Mutating a minibinder against an archaeal isomerase

The target was phosphoribosylformimino-5-aminoimidazole carboxamide ribotide isomerase from Methanosarcinales: MFQTVFVFDVYNRNAVHAQGGDRQKYRPVHEISNICTTSDPVGIVRELRPAEVYIADLNRLQGQGEPNINFDVIRGVSELSRTMLDPGISSFEDVAGVLGLAEHLVLGTETASLDSITKIAAAYPSQINVSIDKKNGNILSSDPLMPKDPFEVVKVLNGLEINDIIFLDIDMVGTSSGFDAQFLSLIADISDHNVLLGGGVRDVEDIRQLEAIGIKGALVATGLHNGSIPMKMVR

The starting design was an 82-residue minibinder: RRLRRLRRLFQDPAVRRWIDDRIEEMLASGATERTYEYDGFRFTFEMGESVVLIRVRPVGADDDNYFYLPYFLEDLPRRRRR

This is the structural model for those sequences.
């Protein structure tokens, strides 16, 4: 029903944590987590047994190191849990190199143009999640065709055969800062696809509020690591 | 449902032909944005690199009552036989 998705970023084969969008410093997740005894992604999933995970491949997203450095651990996680992967692809031609690593690929408006999102969704129906990336109140995209208004972006996506929409507030990722319930309620109303929220989810009460306003899932990280969200919520 | 309304509009061969003709005129002229009214709808075409973003609003509808038709330029019946 409501999807509570366990999130971790992978950098150089390890699960890492970056505070408040600070991408200069990553700490192995076991150093800051009340629930993880290791930073090996496969070890984490084997121990905690989440039903669904979201992985961001930071090496690919930031162009650092070998582009395939994380593939073995991503594949190992996908064998144990339903996985959605943001592999940092920006074009249709890039999909073949990451196909089959996870059940769903995430295309973010930060990295992919509307041309690419549209082409990929048509070629791989129901295999793509689209992340509407937000920073400082704005849609994050370098594509001049991308609408600035998030409601317009959702209406464009309504015409595509995608799986889910993820509303990702980059400023809130790695924090427990809250969310705009009225805005998200309106987004859920106009979307033909299930909408998941990334960033700003603090505790179980936030999850209950999201479900009540028509959001279908949440990507959670900090609240799990600090114990504000019980691990049973992601199982 | 919005998908059902979108499909019905795009299934009309006269609408599809009219859309194709407008896109070809825009390509020939180098226009990147145009708005037209046809068959009770207002169409706004925005040219992307390989996709045309077509916003469709029923004439007289509220400003927020609209849909998008993504159109691949590669699907355009080519005028290769000029």
């Amino acid at each position: 029903m409501f999807q509570t998705v366990f999130v971790f970023d992978v950098y150089n084969r390890n699960a890492v944590h970056a505070q408040g969008g600070d991408r200069q410093k990553y700490r192995p997740v076991h150093e800051i987590s009340n629930i993880c005894t290791t930073s090996d992604p496969v070890g984490i999933v084997r121990e905690l047994r989440p039903a669904e995970v979201y992985i961001a491949d930071l090496n690919r997203l930031q162009g650092q190191g070998e582009p395939n450095i994380n593939f073995d651990v991503i594949r190992g996680v996908s064998e144990l849990s339903r996985t959605m992967l943001d592999p940092g692809i920006s074009s249709f031609e890039d999909v073949a190199g990451v196909l089959g690593l996870a059940e769903h690929l995430v295309l973010g408006t930060e990295t992919a143009s509307l041309d690419s999102i549209t082409k990929i969704a048509a070629a791989y129906p129901s295999q793509i999640n689209v992340s509407i990336d937000k920073k400082n109140g704005n849609i994050l995209s370098s594509d001049p065709l991308m609408p600035k208004d998030p409601f317009e972006v959702v209406k464009v996506l309504n015409g595509l055969e995608i799986n889910d929409i993820i509303f990702l507030d980059i400023d809130m990722v790695g924090t427990s800062s809250g969310f705009d319930a009225q805005f998200l309620s309106l987004i859920a109303d106009i979307s033909d696809h299930n909408v998941l929220l990334g960033g700003g989810v603090r505790d179980v009460e936030d999850i209950r509020q999201l479900e009540a306003i028509g959001i279908k899932g949440a990507l959670v990280a900090t609240g799990l690591h600090n114990g504000s969200i019980p691990m049973k919520m992601v199982r | 449902r919005r998908l059902r309304r979108l499909r019905r509009l795009f299934q009309d061969p006269a609408v599809r032909r009219w859309i194709d003709d407008r896109i070809e005129e825009m390509l020939a002229s180098g226009a990147t944005e145009r708005t037209y009214e046809y068959d009770g709808f207002r169409f706004t075409f925005e040219m992307g690199e390989s996709v045309v973003l077509i916003r469709v609003r029923p004439v007289g509808a509220d400003d927020d009552n609209y849909f998008y038709l993504p159109y691949f330029l590669e699907d355009l019946p080519r005028r290769r036989r000029r």

The site on the target was a hydrophobic patch of L114, L145, V156 and L160, bordered by D115, T118, E152 and K155. The binder covered it with strands and adjoining loops, while its first helix reached toward target D192. Residues numbered above 100 here belong to the target, and the rest to the binder.

All structures and binding effects were inferred by computation, not observed. Each trial mutated the parent sequence, meaning the best design up to that point, and was judged against it.

Trial 1 was L3N+L53K+Y68K. L3 only grazed the target, L53 rested on L114, L145 and V156, and Y68 lay against K155 and V156 while hydrogen-bonding to E152. The target was predicted to be bound worse than by the parent sequence. No reliable pose emerged. Burying lysines in a hydrophobic patch was probably costly, though the mutations were not separated.

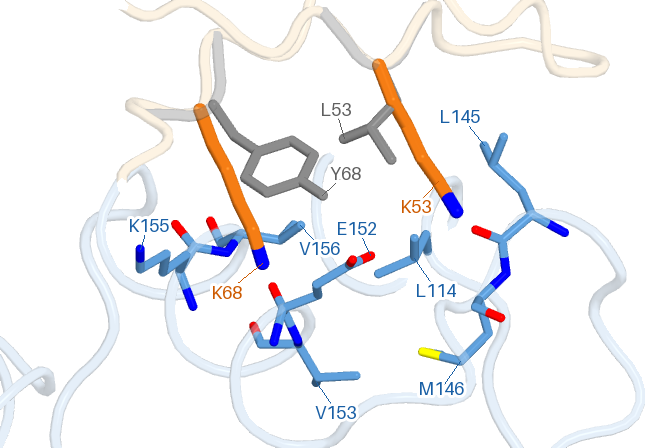
Y68K and L53K laid onto the earlier pose near target L114, L145, E152 and V156, with old side chains gray, new ones orange and target residues blue. These views use one predicted model apiece and draw its polar contacts as dashes; the discussion ignores those that don't recur across predictions.

Trial 2, L3H+D39E+R55K, changed peripheral residues: L3 brushed N158, G159 and D192, D39 had no lasting contact, and R55 just reached E152. The computed call was weakened binding. The variant could not be placed with confidence, which such sparse contacts did not explain.

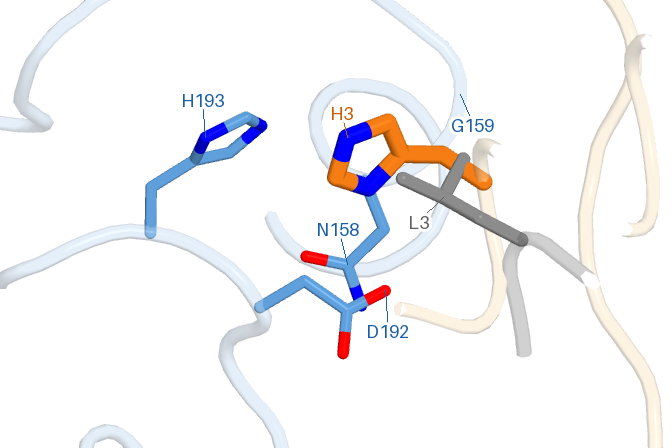
L3H beside target N158, G159 and D192.

Trial 3 was E46R, on the second strand, where the glutamate had hardly met L145. The predicted verdict was greatly improved binding, and this became the parent sequence. R46 lay along L145 and hydrogen-bonded to the backbone of P144 and L145. Arginine likely suited this target loop because its long stem can cover a leucine while its tip donates bonds to carbonyls, which glutamate cannot do.

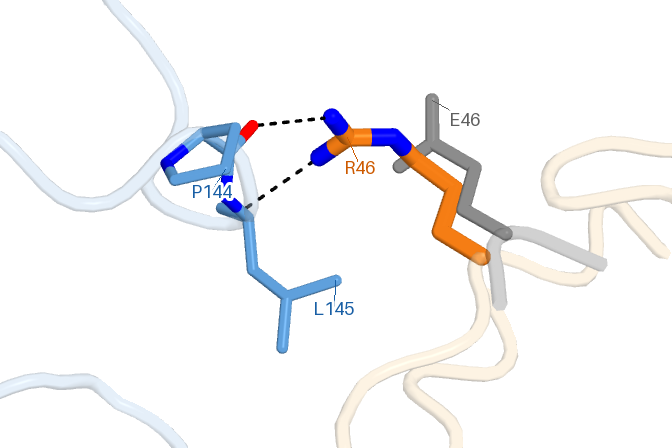
E46R with target P144 and L145.

Trial 4 was M47R+Y68F+F72Y. M47 skimmed L145, Y68 bonded to E152, and loop residue F72 leaned on T118 and A122. There was reason to expect weaker binding. Both new rings kept their packing partners, but F68 had no hydroxyl for E152. That loss may have contributed, though it was not tested alone.

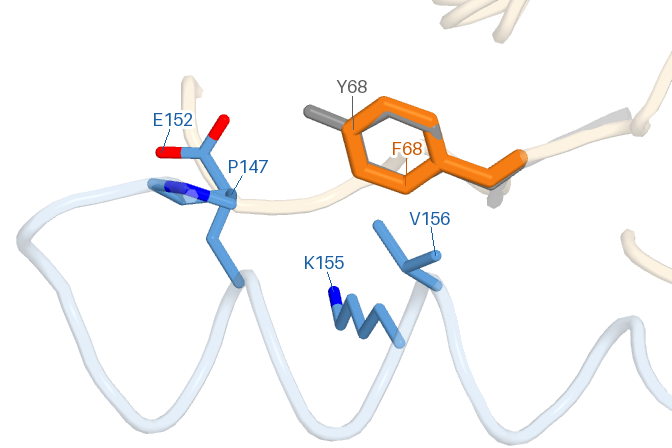
Y68F among target E152, K155 and V156.

Trial 5, Y66R, replaced a loop tyrosine that lay over E152 and K155 and bonded to K155 through its backbone. Predicted affinity turned out far lower. R66 instead met N158, D189 and I190, and binder D64 lost its bond to K155. Possibly a positive charge was unwelcome beside K155 and displaced the loop.

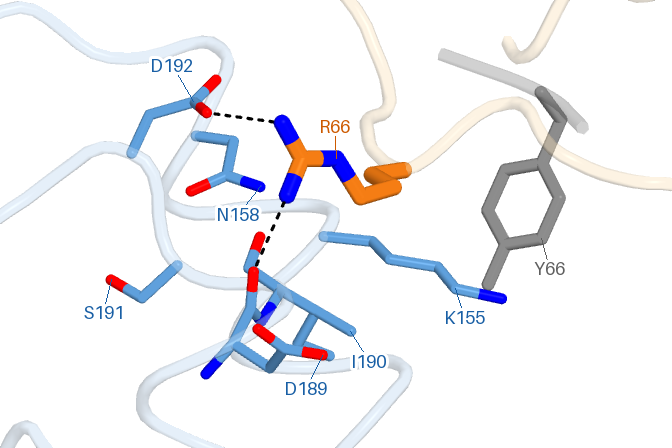
Y66R, with the old binder laid onto the new pose, near target K155, N158, D189 and I190.

Trial 6 was L53V, shortening the third-strand leucine that sat on L145 and V156. The target was expected to be bound far worse than by the parent sequence. No dependable pose was found. Since valine is also hydrophobic, the position probably needed leucine's reach into the patch.

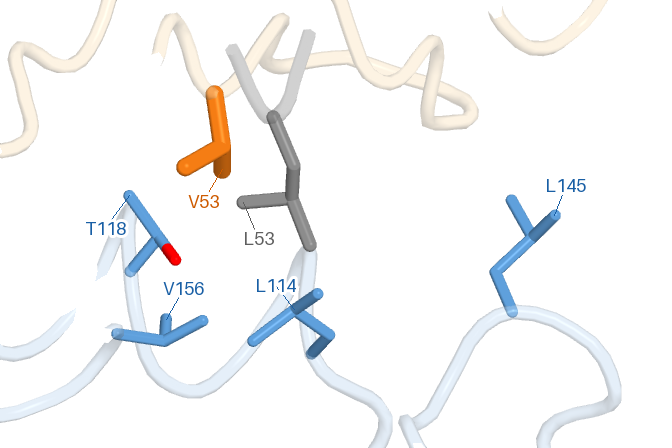
L53V facing target L114, L145 and V156.

Trial 7 was R46N+E49H+S50N. R46 held the backbone of P144 and L145, while E49 and S50 bonded to D115 through their backbones, with S50 adding its hydroxyl. The modelled call was severely weakened binding. There was no trustworthy pose to inspect, but two polar anchors may have been disturbed at once.

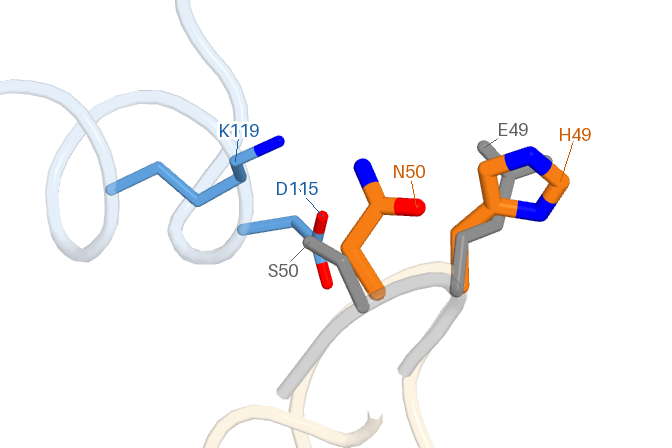
S50N and E49H laid onto the earlier pose, beside target D115 and K119.

Trial 8, Y68W, enlarged the fourth-strand ring that touched E152, K155 and V156. The computed verdict was reduced binding. W68 kept those partners and a hydrogen bond to E152, so the local contacts offered no explanation. Farther off, binder R2 let go of N158 and D192, perhaps reflecting a shift in how the binder sat.

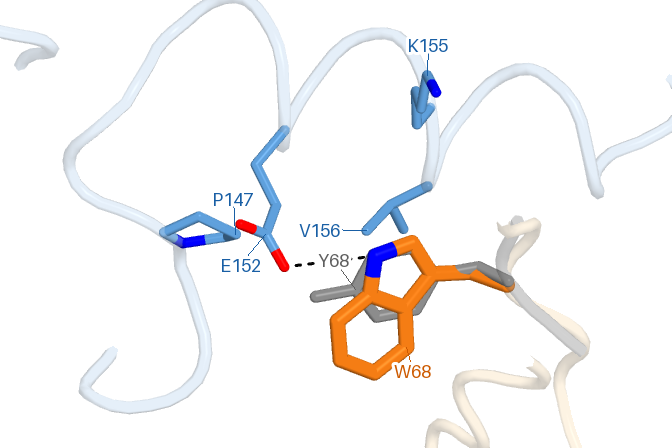
Y68W against target E152, K155 and V156.

Trial 9 was G48Y, at a loop glycine in marginal contact with D115 and L145. Binding was expected to be neither appreciably stronger nor weaker, and the parent sequence stayed. Y48 covered L114, D115 and L145 and bonded to D143, but R46 left P144 and L145 for a salt bridge with E152. The gain and loss plausibly cancelled.

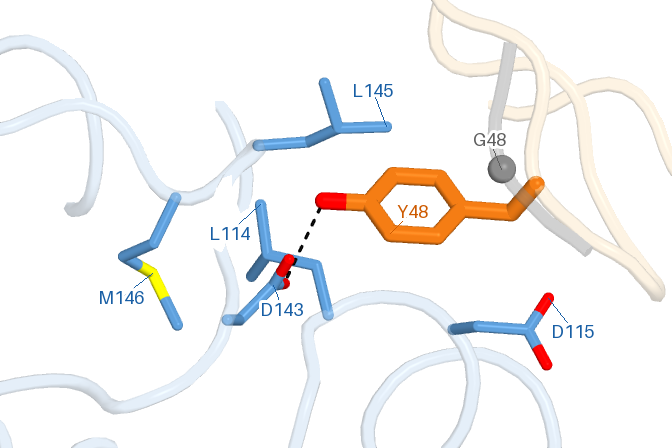
G48Y with target L114, D115, D143 and L145.

Trial 10 was R2L+V51N+Y66Q. R2 paired with D192, V51 nestled against D115 and T118, and Y66 covered E152 and K155. Computed affinity came out much lower. No convincing pose remained. Replacing two packing side chains with polar amides was a likely cause, but the blame could not be apportioned.

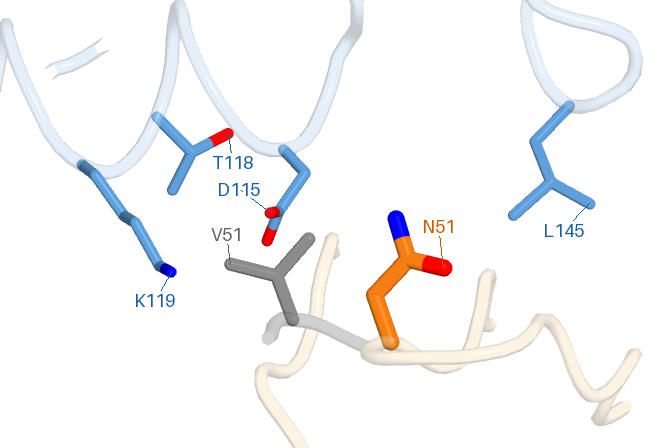
V51N near target D115, T118 and L145.

Trial 11 was R46Y+L53I+R55T. R46 gripped P144 and L145, L53 contacted L145 and V156, and R55 formed a salt bridge with E152. The prediction was that the target would be bound far less well. The pose was unresolved. Losing both arginines could have mattered, as could putting isoleucine, beta-branched like valine, at position 53.

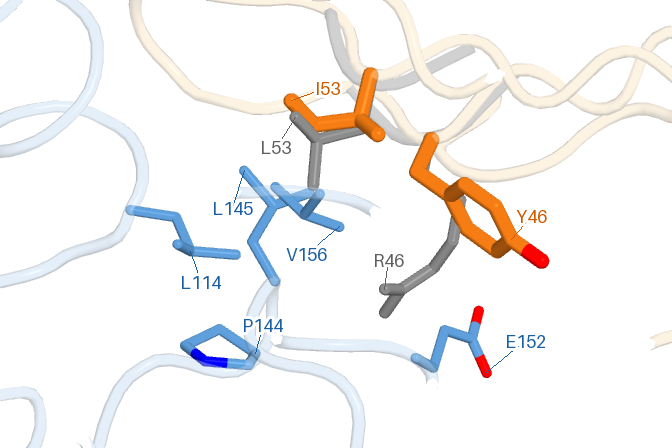
L53I and R46Y laid onto the earlier pose, near target L114, P144, L145 and V156.

Trial 12 was R1G+V51I+F72L. R1 had no stable partner, V51 touched D115 and T118, and F72 touched T118 and A122. The computed call was improved binding, and all three mutations joined E46R in the parent sequence. G1 stayed free, L72 met T118 and K119, and I51 kept its backbone bond to D115 while extending to L114 and L145. Isoleucine's extra carbon plausibly filled the patch better, though its effect was not isolated. The salt bridge from R2 to D192 disappeared, suggesting it was dispensable.

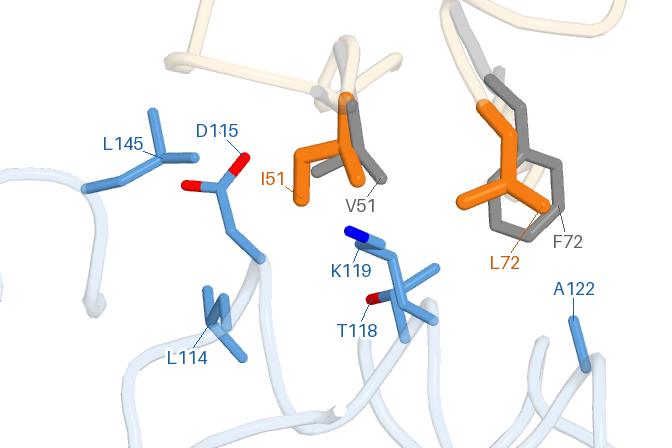
V51I and F72L with target L114, D115, T118, K119 and L145.

Trial 13 was I51L+L53Y+Y66I. I51 and L53 shared L114 and L145, and Y66 rested on E152 and K155. The predicted verdict was sharply reduced binding. The variant had no credible placement. Tyrosine may have been too bulky at position 53, although either other mutation could have contributed.

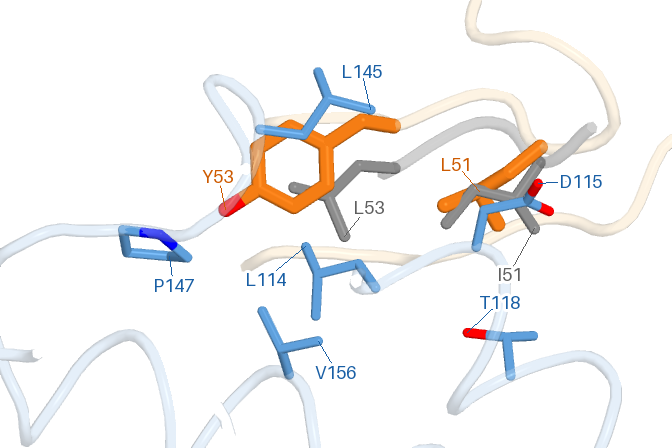
I51L and L53Y among target L114, T118, L145 and V156.

Trial 14, G48S, returned to the glycine that brushed D115 and L145. There were grounds to expect weaker binding. S48 settled on L145, but binder residues 49 to 51 lost their backbone bonds to D115. Serine perhaps shifted the loop without supplying the broad packing that tyrosine had offered in the earlier parent sequence.

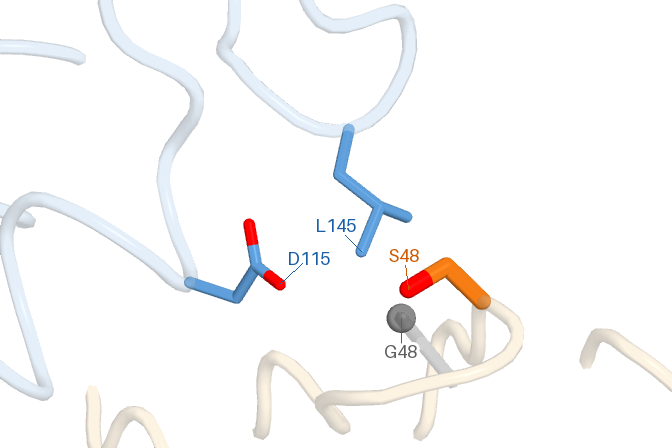
G48S beside target D115 and L145.

Trial 15 was M47W+R55A+Y66Q. M47 scarcely reached L145, R55 paired with E152, and Y66 lay across E152 and K155. Modelled affinity turned out lower. W47 added no real contact, A55 lost the salt bridge, and Q66 only skimmed its partners, so a looser hold around E152 and K155 was the likely reason.

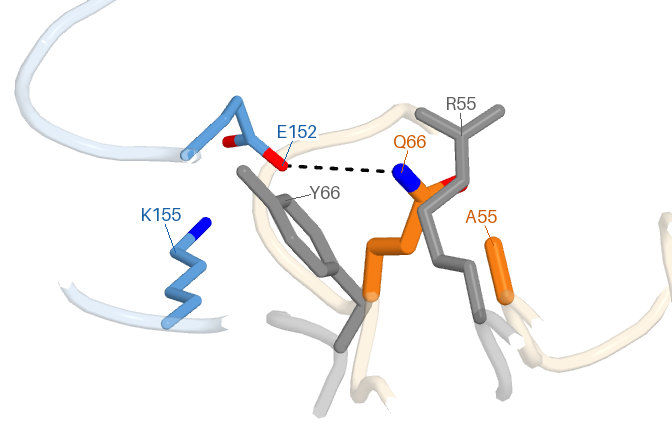
Y66Q and R55A with target E152 and K155.

The best design overall was that of trial 12, carrying R1G+E46R+V51I+F72L. It had a confidently modelled interface and was predicted to bind far better than the start. Its sequence was: GRLRRLRRLFQDPAVRRWIDDRIEEMLASGATERTYEYDGFRFTFRMGESIVLIRVRPVGADDDNYFYLPYLLEDLPRRRRR

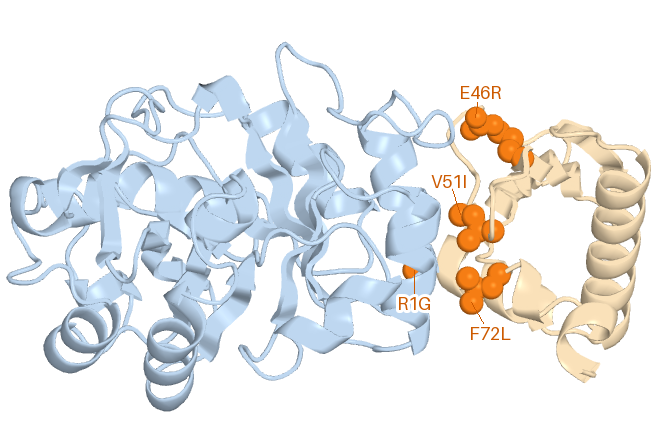
The whole final complex, with the target pale blue, the binder pale orange and side chains that differ from the start as orange spheres.

Taken together, the predictions favored a closely fitted aliphatic centre, with binder I51 and L53 covering target L114, L145 and V156, and P70 and L72 packing alongside. Around it they favored arginine at 46 for the backbone of P144 and L145, a loop at 49 to 51 offering its backbone and a serine hydroxyl to D115, and tyrosines at 66 and 68 over E152 and K155, with R55 pairing with E152.

They argued against shortening L53, or placing arginine at 66, tryptophan at 68 or serine at 48. Less directly, the combined mutations warned against charged or polar residues at 51 and 53. Added contact brought no predicted benefit when an existing anchor was lost in exchange.